The target is ThiS, a bacterial sulfur carrier protein: MTLTINGEKKSFEKTSLNIRNLLELLDLPLDHIAVELNRSIIPKSQFAETPLADEDVIEIVRFVGGGKSSPSGQLII

The starting design is an 88-residue minibinder: SKEEEFERLYEKFGFKKELKELGYSEKEIEAFKEFLMFAYLQGFGEEKLEEIHKTLKKFKKEVIKKNGGKLTKKKPKISLFSFIRKNQ

The predicted pose of the binder on its target:
Amino acid sequence: MTLTINGEKKSFEKTSLNIRNLLELLDLPLDHIAVELNRSIIPKSQFAETPLADEDVIEIVRFVGGGKSSPSGQLII
Amino acid sequence: SKEEEFERLYEKFGFKKELKELGYSEKEIEAFKEFLMFAYLQGFGEEKLEEIHKTLKKFKKEVIKKNGGKLTKKKPKISLFSFIRKNQ
């Protein structure tokens, strides 16, 4: 299965993925993430029930907390 | 409390109104709000929320331009998250 993730194509041997499986494969934390699938914003409660198809376009936005030098935190793509 | 601060800023900037006008569903709007709230509780300041608000307004203008000068009840033909990513 081939997906476009944040503008980059990635191929996976698995033929059955959902958003939660994808995030786990990418080693991404679930609590700090917003996901857009084909321009639709998907609630976290639906990640595991939202199947992915070949050629799907996924945009992932997450943040990291602030440190001493950057207390406001940052969005990371 | 920080939750109360977030709610005030969220309403002040009008995030819900802007997303409704763009054609996002109630579920989509709530998902985005929960992400913003979590980010705020973990270290976002008011300045970062204001930056995201300004980016959302620019996105709205781009959506209007691509729709021939009108907003529709359909979700945008361009990705909000891609737009945010490119403007951060």

The site runs across the target's strands, around Ala34, Glu36, Ile41, Glu59 and Val61, and into loops carrying His32, Arg39 and Phe63. The binder meets it mainly with helices 3 and 5 and their neighboring loops. Every structure and binding outcome here is a computer prediction, and none has been measured. Each design is compared with the template, the best design so far.

We begin with Ile78→Thr + Arg85→Leu, and predicted binding is unchanged. Binder position 78, in a loop, only grazes target Arg39 with either side chain. In helix 5, leucine gives up arginine's salt bridge to target Glu59 and lies against Val61, Ile76 and Ile77. Hydrophobic contact may offset the lost charge pair. We keep the starting template.

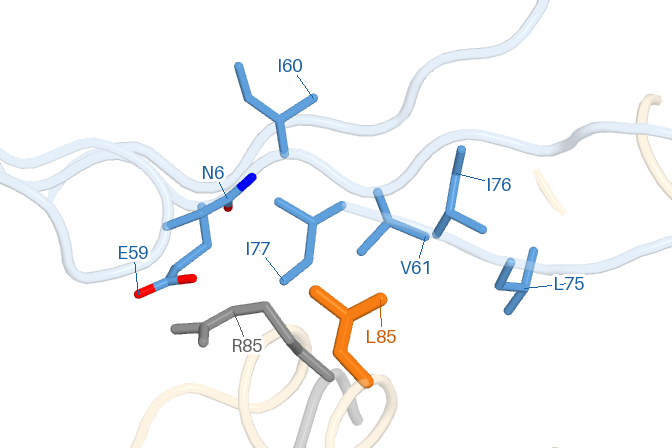
Arg85→Leu near target Glu59, Val61, Ile76 and Ile77, with the old side chain gray, the new one orange and target residues blue. In every panel, a dashed line is a polar contact in that particular model; the description keeps to bonds found in a majority of the models.

Next comes Ala31→Leu, in helix 3, and predicted affinity decreases. Alanine rests on target Pro43, while leucine also reaches Ile41. But binder Tyr24 loses its contact with Ile41, and binder Lys77 and Phe81 lose backbone hydrogen bonds to target Arg39 and Glu36. The larger side chain probably nudges the binder out of position.

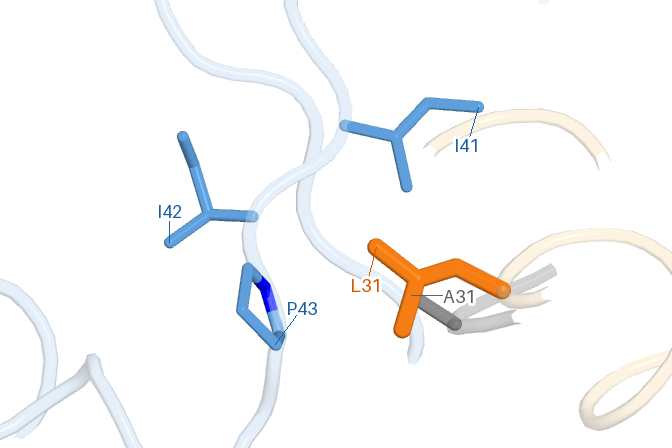
Ala31→Leu beside target Ile41, Ile42 and Pro43.

With Ser79→Tyr, the design performs about as well as the template in silico. This loop serine donates a hydrogen bond to target Glu36. Tyrosine instead spreads over Glu36, Asn38, Arg39, Val57 and Glu59 and bonds to the Arg39 backbone, while binder Lys77 loses its bond to Arg39. The exchange appears even, and serine stays.

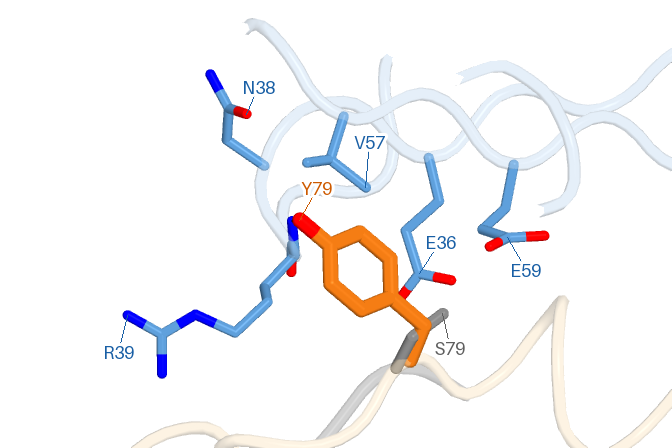
Ser79→Tyr among target Glu36, Asn38, Arg39, Val57 and Glu59.

Now take Ser79→Thr + Leu80→Asn: predicted binding is sharply reduced. In the template, Ser79 and the backbone of Leu80 both hydrogen-bond to target Glu36, at the entry to helix 5. The new design cannot be placed reliably on the target, so we have no contacts to compare. The pair may disturb the local backbone, but we cannot separate their effects.

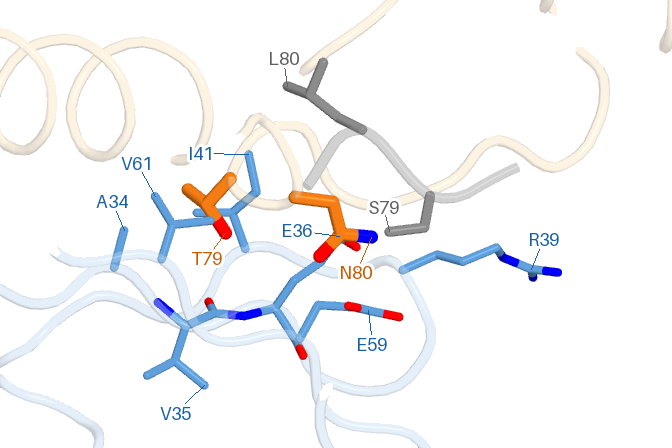
Ser79→Thr + Leu80→Asn laid onto the earlier design's pose, near target Glu36 and Arg39.

The design with Ile52→Gln + Phe81→Leu outperforms the template in silico. Position 52, in helix 4, makes only glancing contact with target Leu75 before and after. In helix 5, Leu81 keeps phenylalanine's contacts with target Ala34, Val35, Glu36, Glu59 and Val61, and its backbone bond to Glu36, but no longer reaches Ile41. A smaller hydrophobic group may sit more easily on these strands, though either substitution could be responsible. Both enter the template.

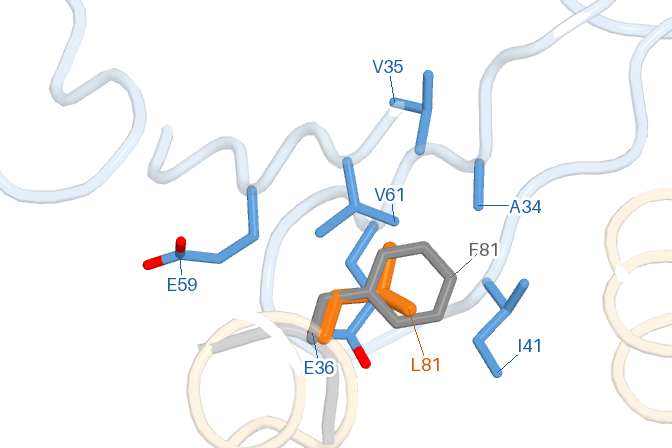
Phe81→Leu against target Ala34, Val35, Glu36, Ile41, Glu59 and Val61.

We turn to Phe38→Glu, in helix 3, and predicted affinity increases. Phenylalanine lies against target Asp31 and His32, a polar setting for an oily ring. Glutamate stays against His32, accepts a hydrogen bond from its backbone and forms a salt bridge with target Lys44. A carboxylate seems the better match for these partners, and this design becomes the template.

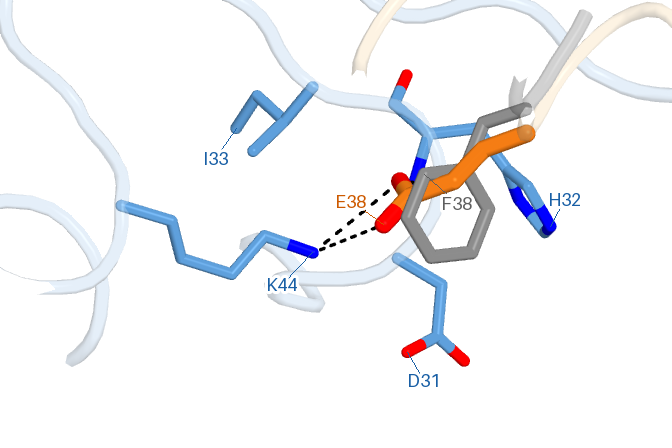
Phe38→Glu with target Asp31, His32, Ile33 and Lys44.

Gln42→Ala + Ile78→Lys leaves predicted binding unchanged. In the current template, Gln42 of helix 3 hydrogen-bonds to target His32 and the Gly65 backbone, and also touches Val64. Alanine keeps only a contact with His32. Lys78, like isoleucine, hardly meets target Arg39. Neither substitution is carried forward.

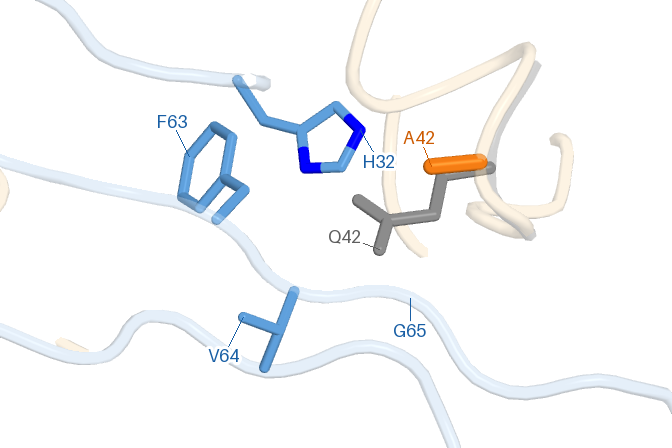
Gln42→Ala near target His32, Phe63, Val64 and Gly65.

For Gln42→Ala + Ser82→Ala, predicted affinity again holds level. The glutamine's hydrogen bonds disappear as before, and in helix 5 alanine touches target Glu59 just as serine does. Neither polar group seems essential, and the template stands.

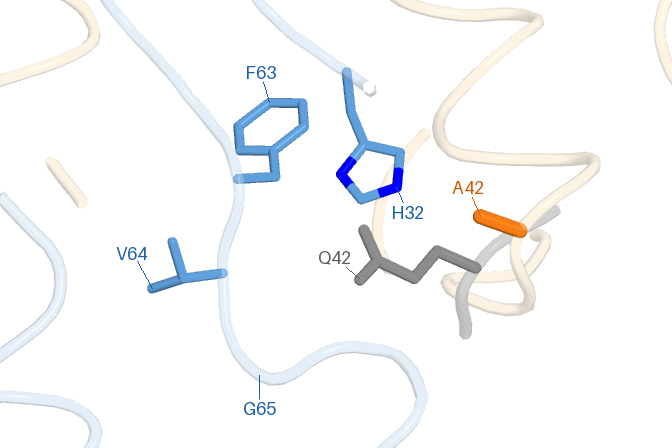
Gln42→Ala, from the design also carrying Ser82→Ala, beside target His32 and Gly65.

Arg85→Val, on its own, underperforms in silico. Arginine contacts target Asn6 and Ile77 and pairs with Glu59, whereas valine touches only Val61. Elsewhere, binder Lys75 loses its bond to the target Arg39 backbone. The missing salt bridge is an incomplete explanation, since the leucine design loses it without a net cost. Valine's short, branched side chain may reach too little of the target or sit poorly in the helix.

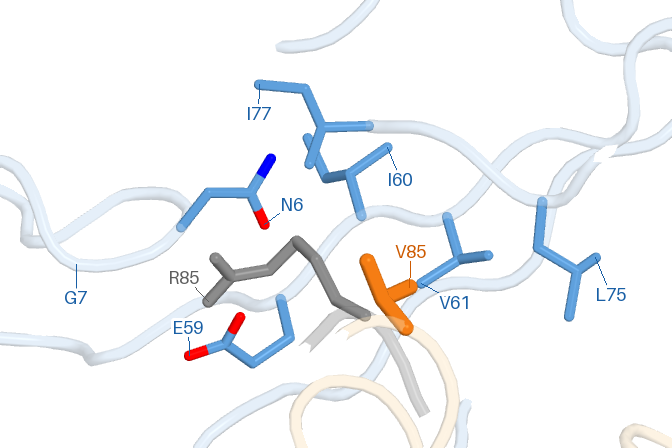
Arg85→Val near target Asn6, Glu59, Val61 and Ile77.

When we make Gln42→Ala alone, predicted binding is unchanged. The bonds to target His32 and Gly65 go, with no second substitution to compensate. Hydrogen bonds to a loop often do little more than replace bonds to water, which may be the case here. The template keeps glutamine.

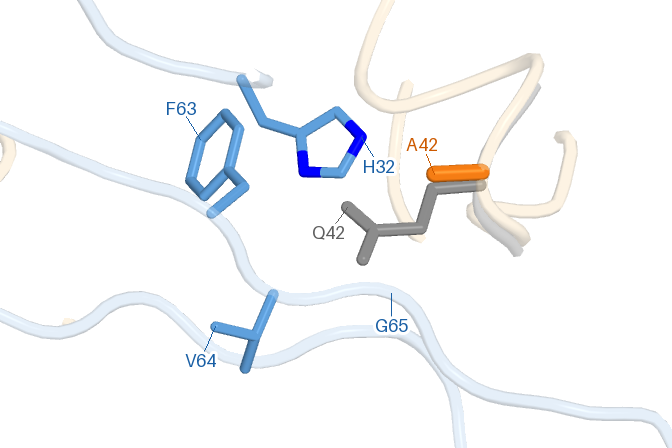
Gln42→Ala as a single substitution, facing target His32, Val64 and Gly65.

Ser82→Ala alone also matches the template in silico. Both small side chains rest against target Glu59, and serine makes no hydrogen bond to it, so removing the hydroxyl plausibly costs little. We retain serine.

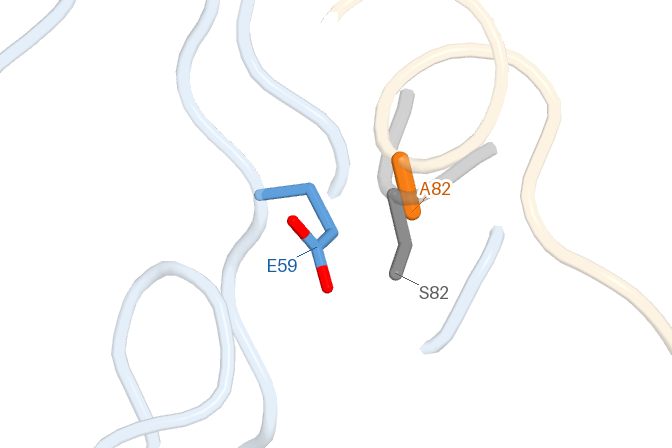
Ser82→Ala next to target Glu59.

With Phe32→Asp + Gln42→Pro, both in helix 3, predicted affinity decreases steeply. Position 32 only brushes target Ile41 in either form, and proline keeps the same contact with target His32 that alanine does. The lost glutamine bonds are therefore an unlikely cause. Proline lacks the amide hydrogen a helix uses, and aspartate replaces a large hydrophobic ring with a charge, so either could unsettle the binder's fold.

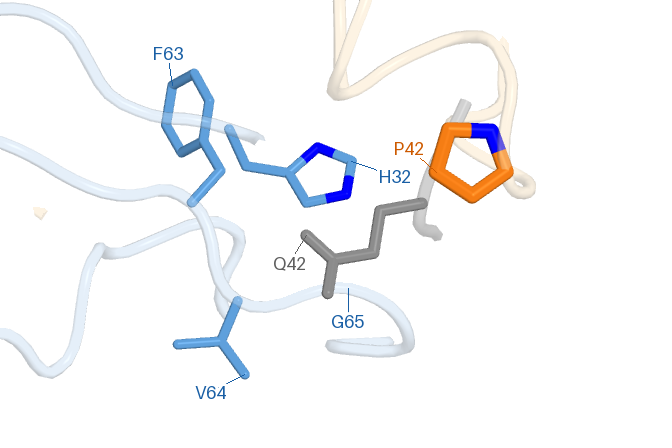
Gln42→Pro near target His32, Phe63, Val64 and Gly65.

Next is Phe44→Asn + Ile78→Val, and predicted binding is reduced. Binder Phe44, in the loop after helix 3, lies on target Phe63 and Gly73. Asparagine trades that for a hydrogen bond to the target Gly66 backbone. Position 78 remains at the fringe of target Arg39. Losing the aromatic contact is the likelier cause, though this design does not isolate it.

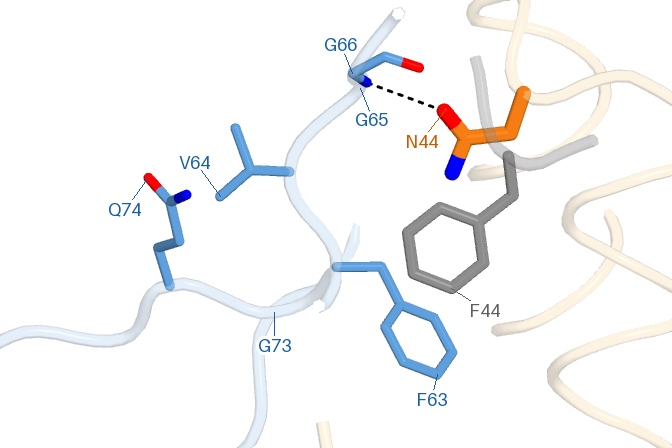
Phe44→Asn by target Phe63, Gly66 and Gly73.

Lys27→Asn + Arg85→Asn leaves predicted affinity about where it is. In helix 3, Lys27 just skims target Pro43 and Gln46, and asparagine skims only Gln46. Asn85 exchanges the salt bridge with target Glu59 for a hydrogen bond to the Ile60 backbone. Again the charge pair looks replaceable, and the template stays.

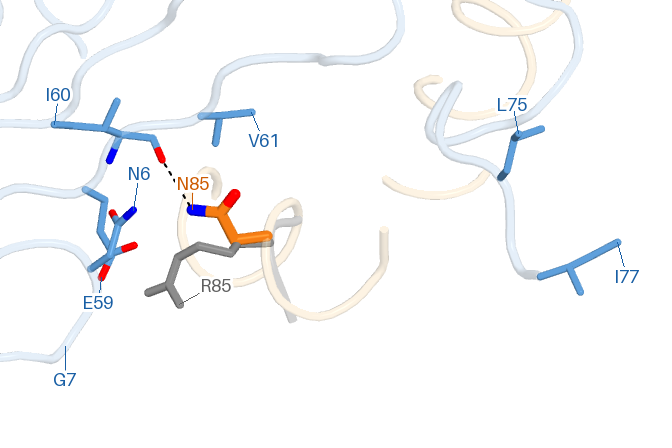
Arg85→Asn near target Asn6, Glu59, Ile60 and Val61.

The design with Glu28→Ile + Phe35→Arg underperforms by a wide margin in silico. Both positions are in helix 3. Isoleucine touches target Ser40 and Ile41 but cannot make glutamate's hydrogen bond to the Ile41 backbone. Phe35 nestles among target His32, Ile33, Ala34, Val61 and Phe63. Of these, arginine keeps only Ala34 and Phe63, and it brings a positive charge close to target Lys44. Lost packing, repulsion and the missing bond could all contribute.

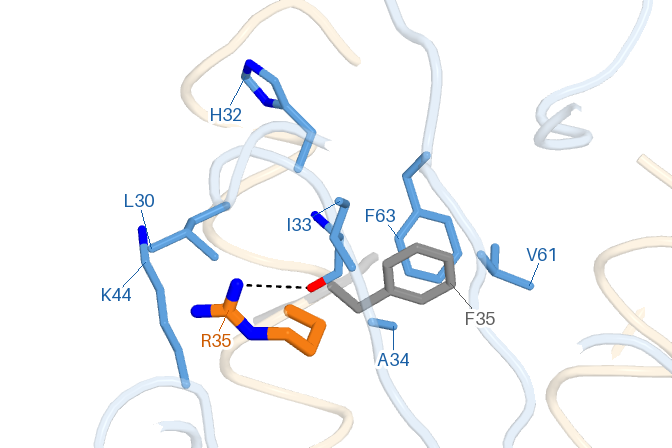
Phe35→Arg among target His32, Ile33, Ala34, Lys44, Val61 and Phe63.

With Lys27→Tyr + Arg85→Glu, predicted binding is improved. Tyrosine settles onto target Pro43, which lysine scarcely reaches, and aromatic rings often pair well with proline. Glu85 gives up the salt bridge to target Glu59, lies against Val61 and hydrogen-bonds to the Leu75 backbone. Binder Leu36 also gains contact with target Phe63. We cannot divide the credit between the substitutions, and both join the template.

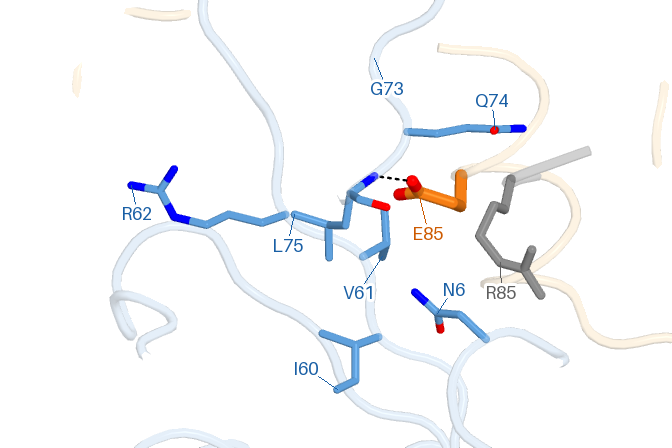
Arg85→Glu near target Val61, Arg62 and Leu75.

Now consider Tyr27→Phe: predicted affinity decreases greatly. Phenylalanine still sits on target Pro43 and adds Gln46, while farther away binder Glu85 loses its bond to target Leu75 and binder Glu38 its contact with target Asp31. Only a hydroxyl is removed, and it has no apparent hydrogen bond to the target, so the local contacts do not explain a drop this large.

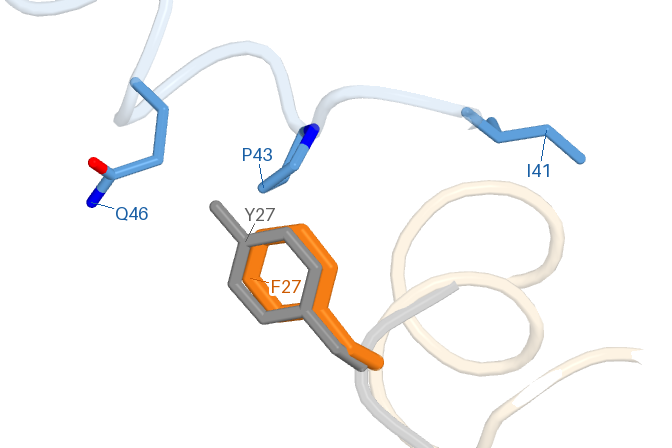
Tyr27→Phe beside target Ile41, Pro43 and Gln46.

The best design overall therefore carries Lys27→Tyr + Phe38→Glu + Ile52→Gln + Phe81→Leu + Arg85→Glu. It far outperforms the starting design in silico, and its interface is modelled with confidence.

Its sequence is: SKEEEFERLYEKFGFKKELKELGYSEYEIEAFKEFLMEAYLQGFGEEKLEEQHKTLKKFKKEVIKKNGGKLTKKKPKISLLSFIEKNQ

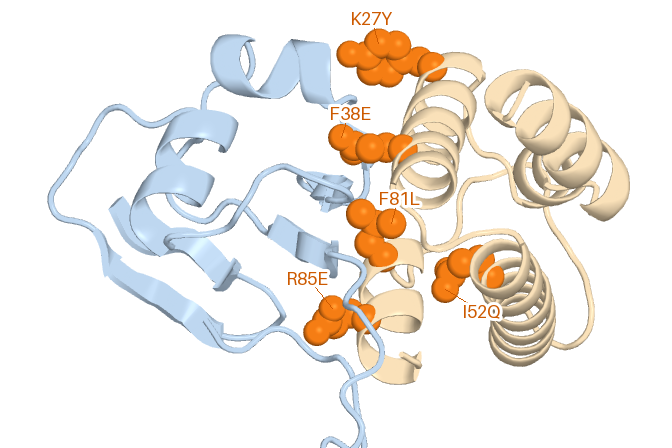
The final complex, with the target pale blue, the binder pale orange and side chains that differ from the start as orange spheres.

So what does this target want? The predictions favor hydrophobic side chains over its strands and around its Phe63, supplied by the binder's Phe35, Phe44 and Leu81. Beside the target's His32 and Lys44, they favor a carboxylate at binder position 38, the clearest gain from a single substitution. Over the target's Pro43, they favor a small residue at position 31 and tyrosine rather than phenylalanine at 27.

The best design also keeps hydrogen bonds from binder Glu28 to target Ile41, from Lys75 and Lys77 to target Arg39, and from Ser79 and Leu81 to target Glu36. Position 85 needs no salt bridge, and glutamate there belongs to the best combination. Positions 42 and 82 tolerate alanine, and 78 appears peripheral.

The predictions argue against extra bulk at 31 and valine at 85. With less certainty, because these substitutions come in pairs, they also discourage positive charge at 35, isoleucine at 28, a small polar residue at 44, aspartate at 32 or proline at 42, and threonine at 79 combined with asparagine at 80.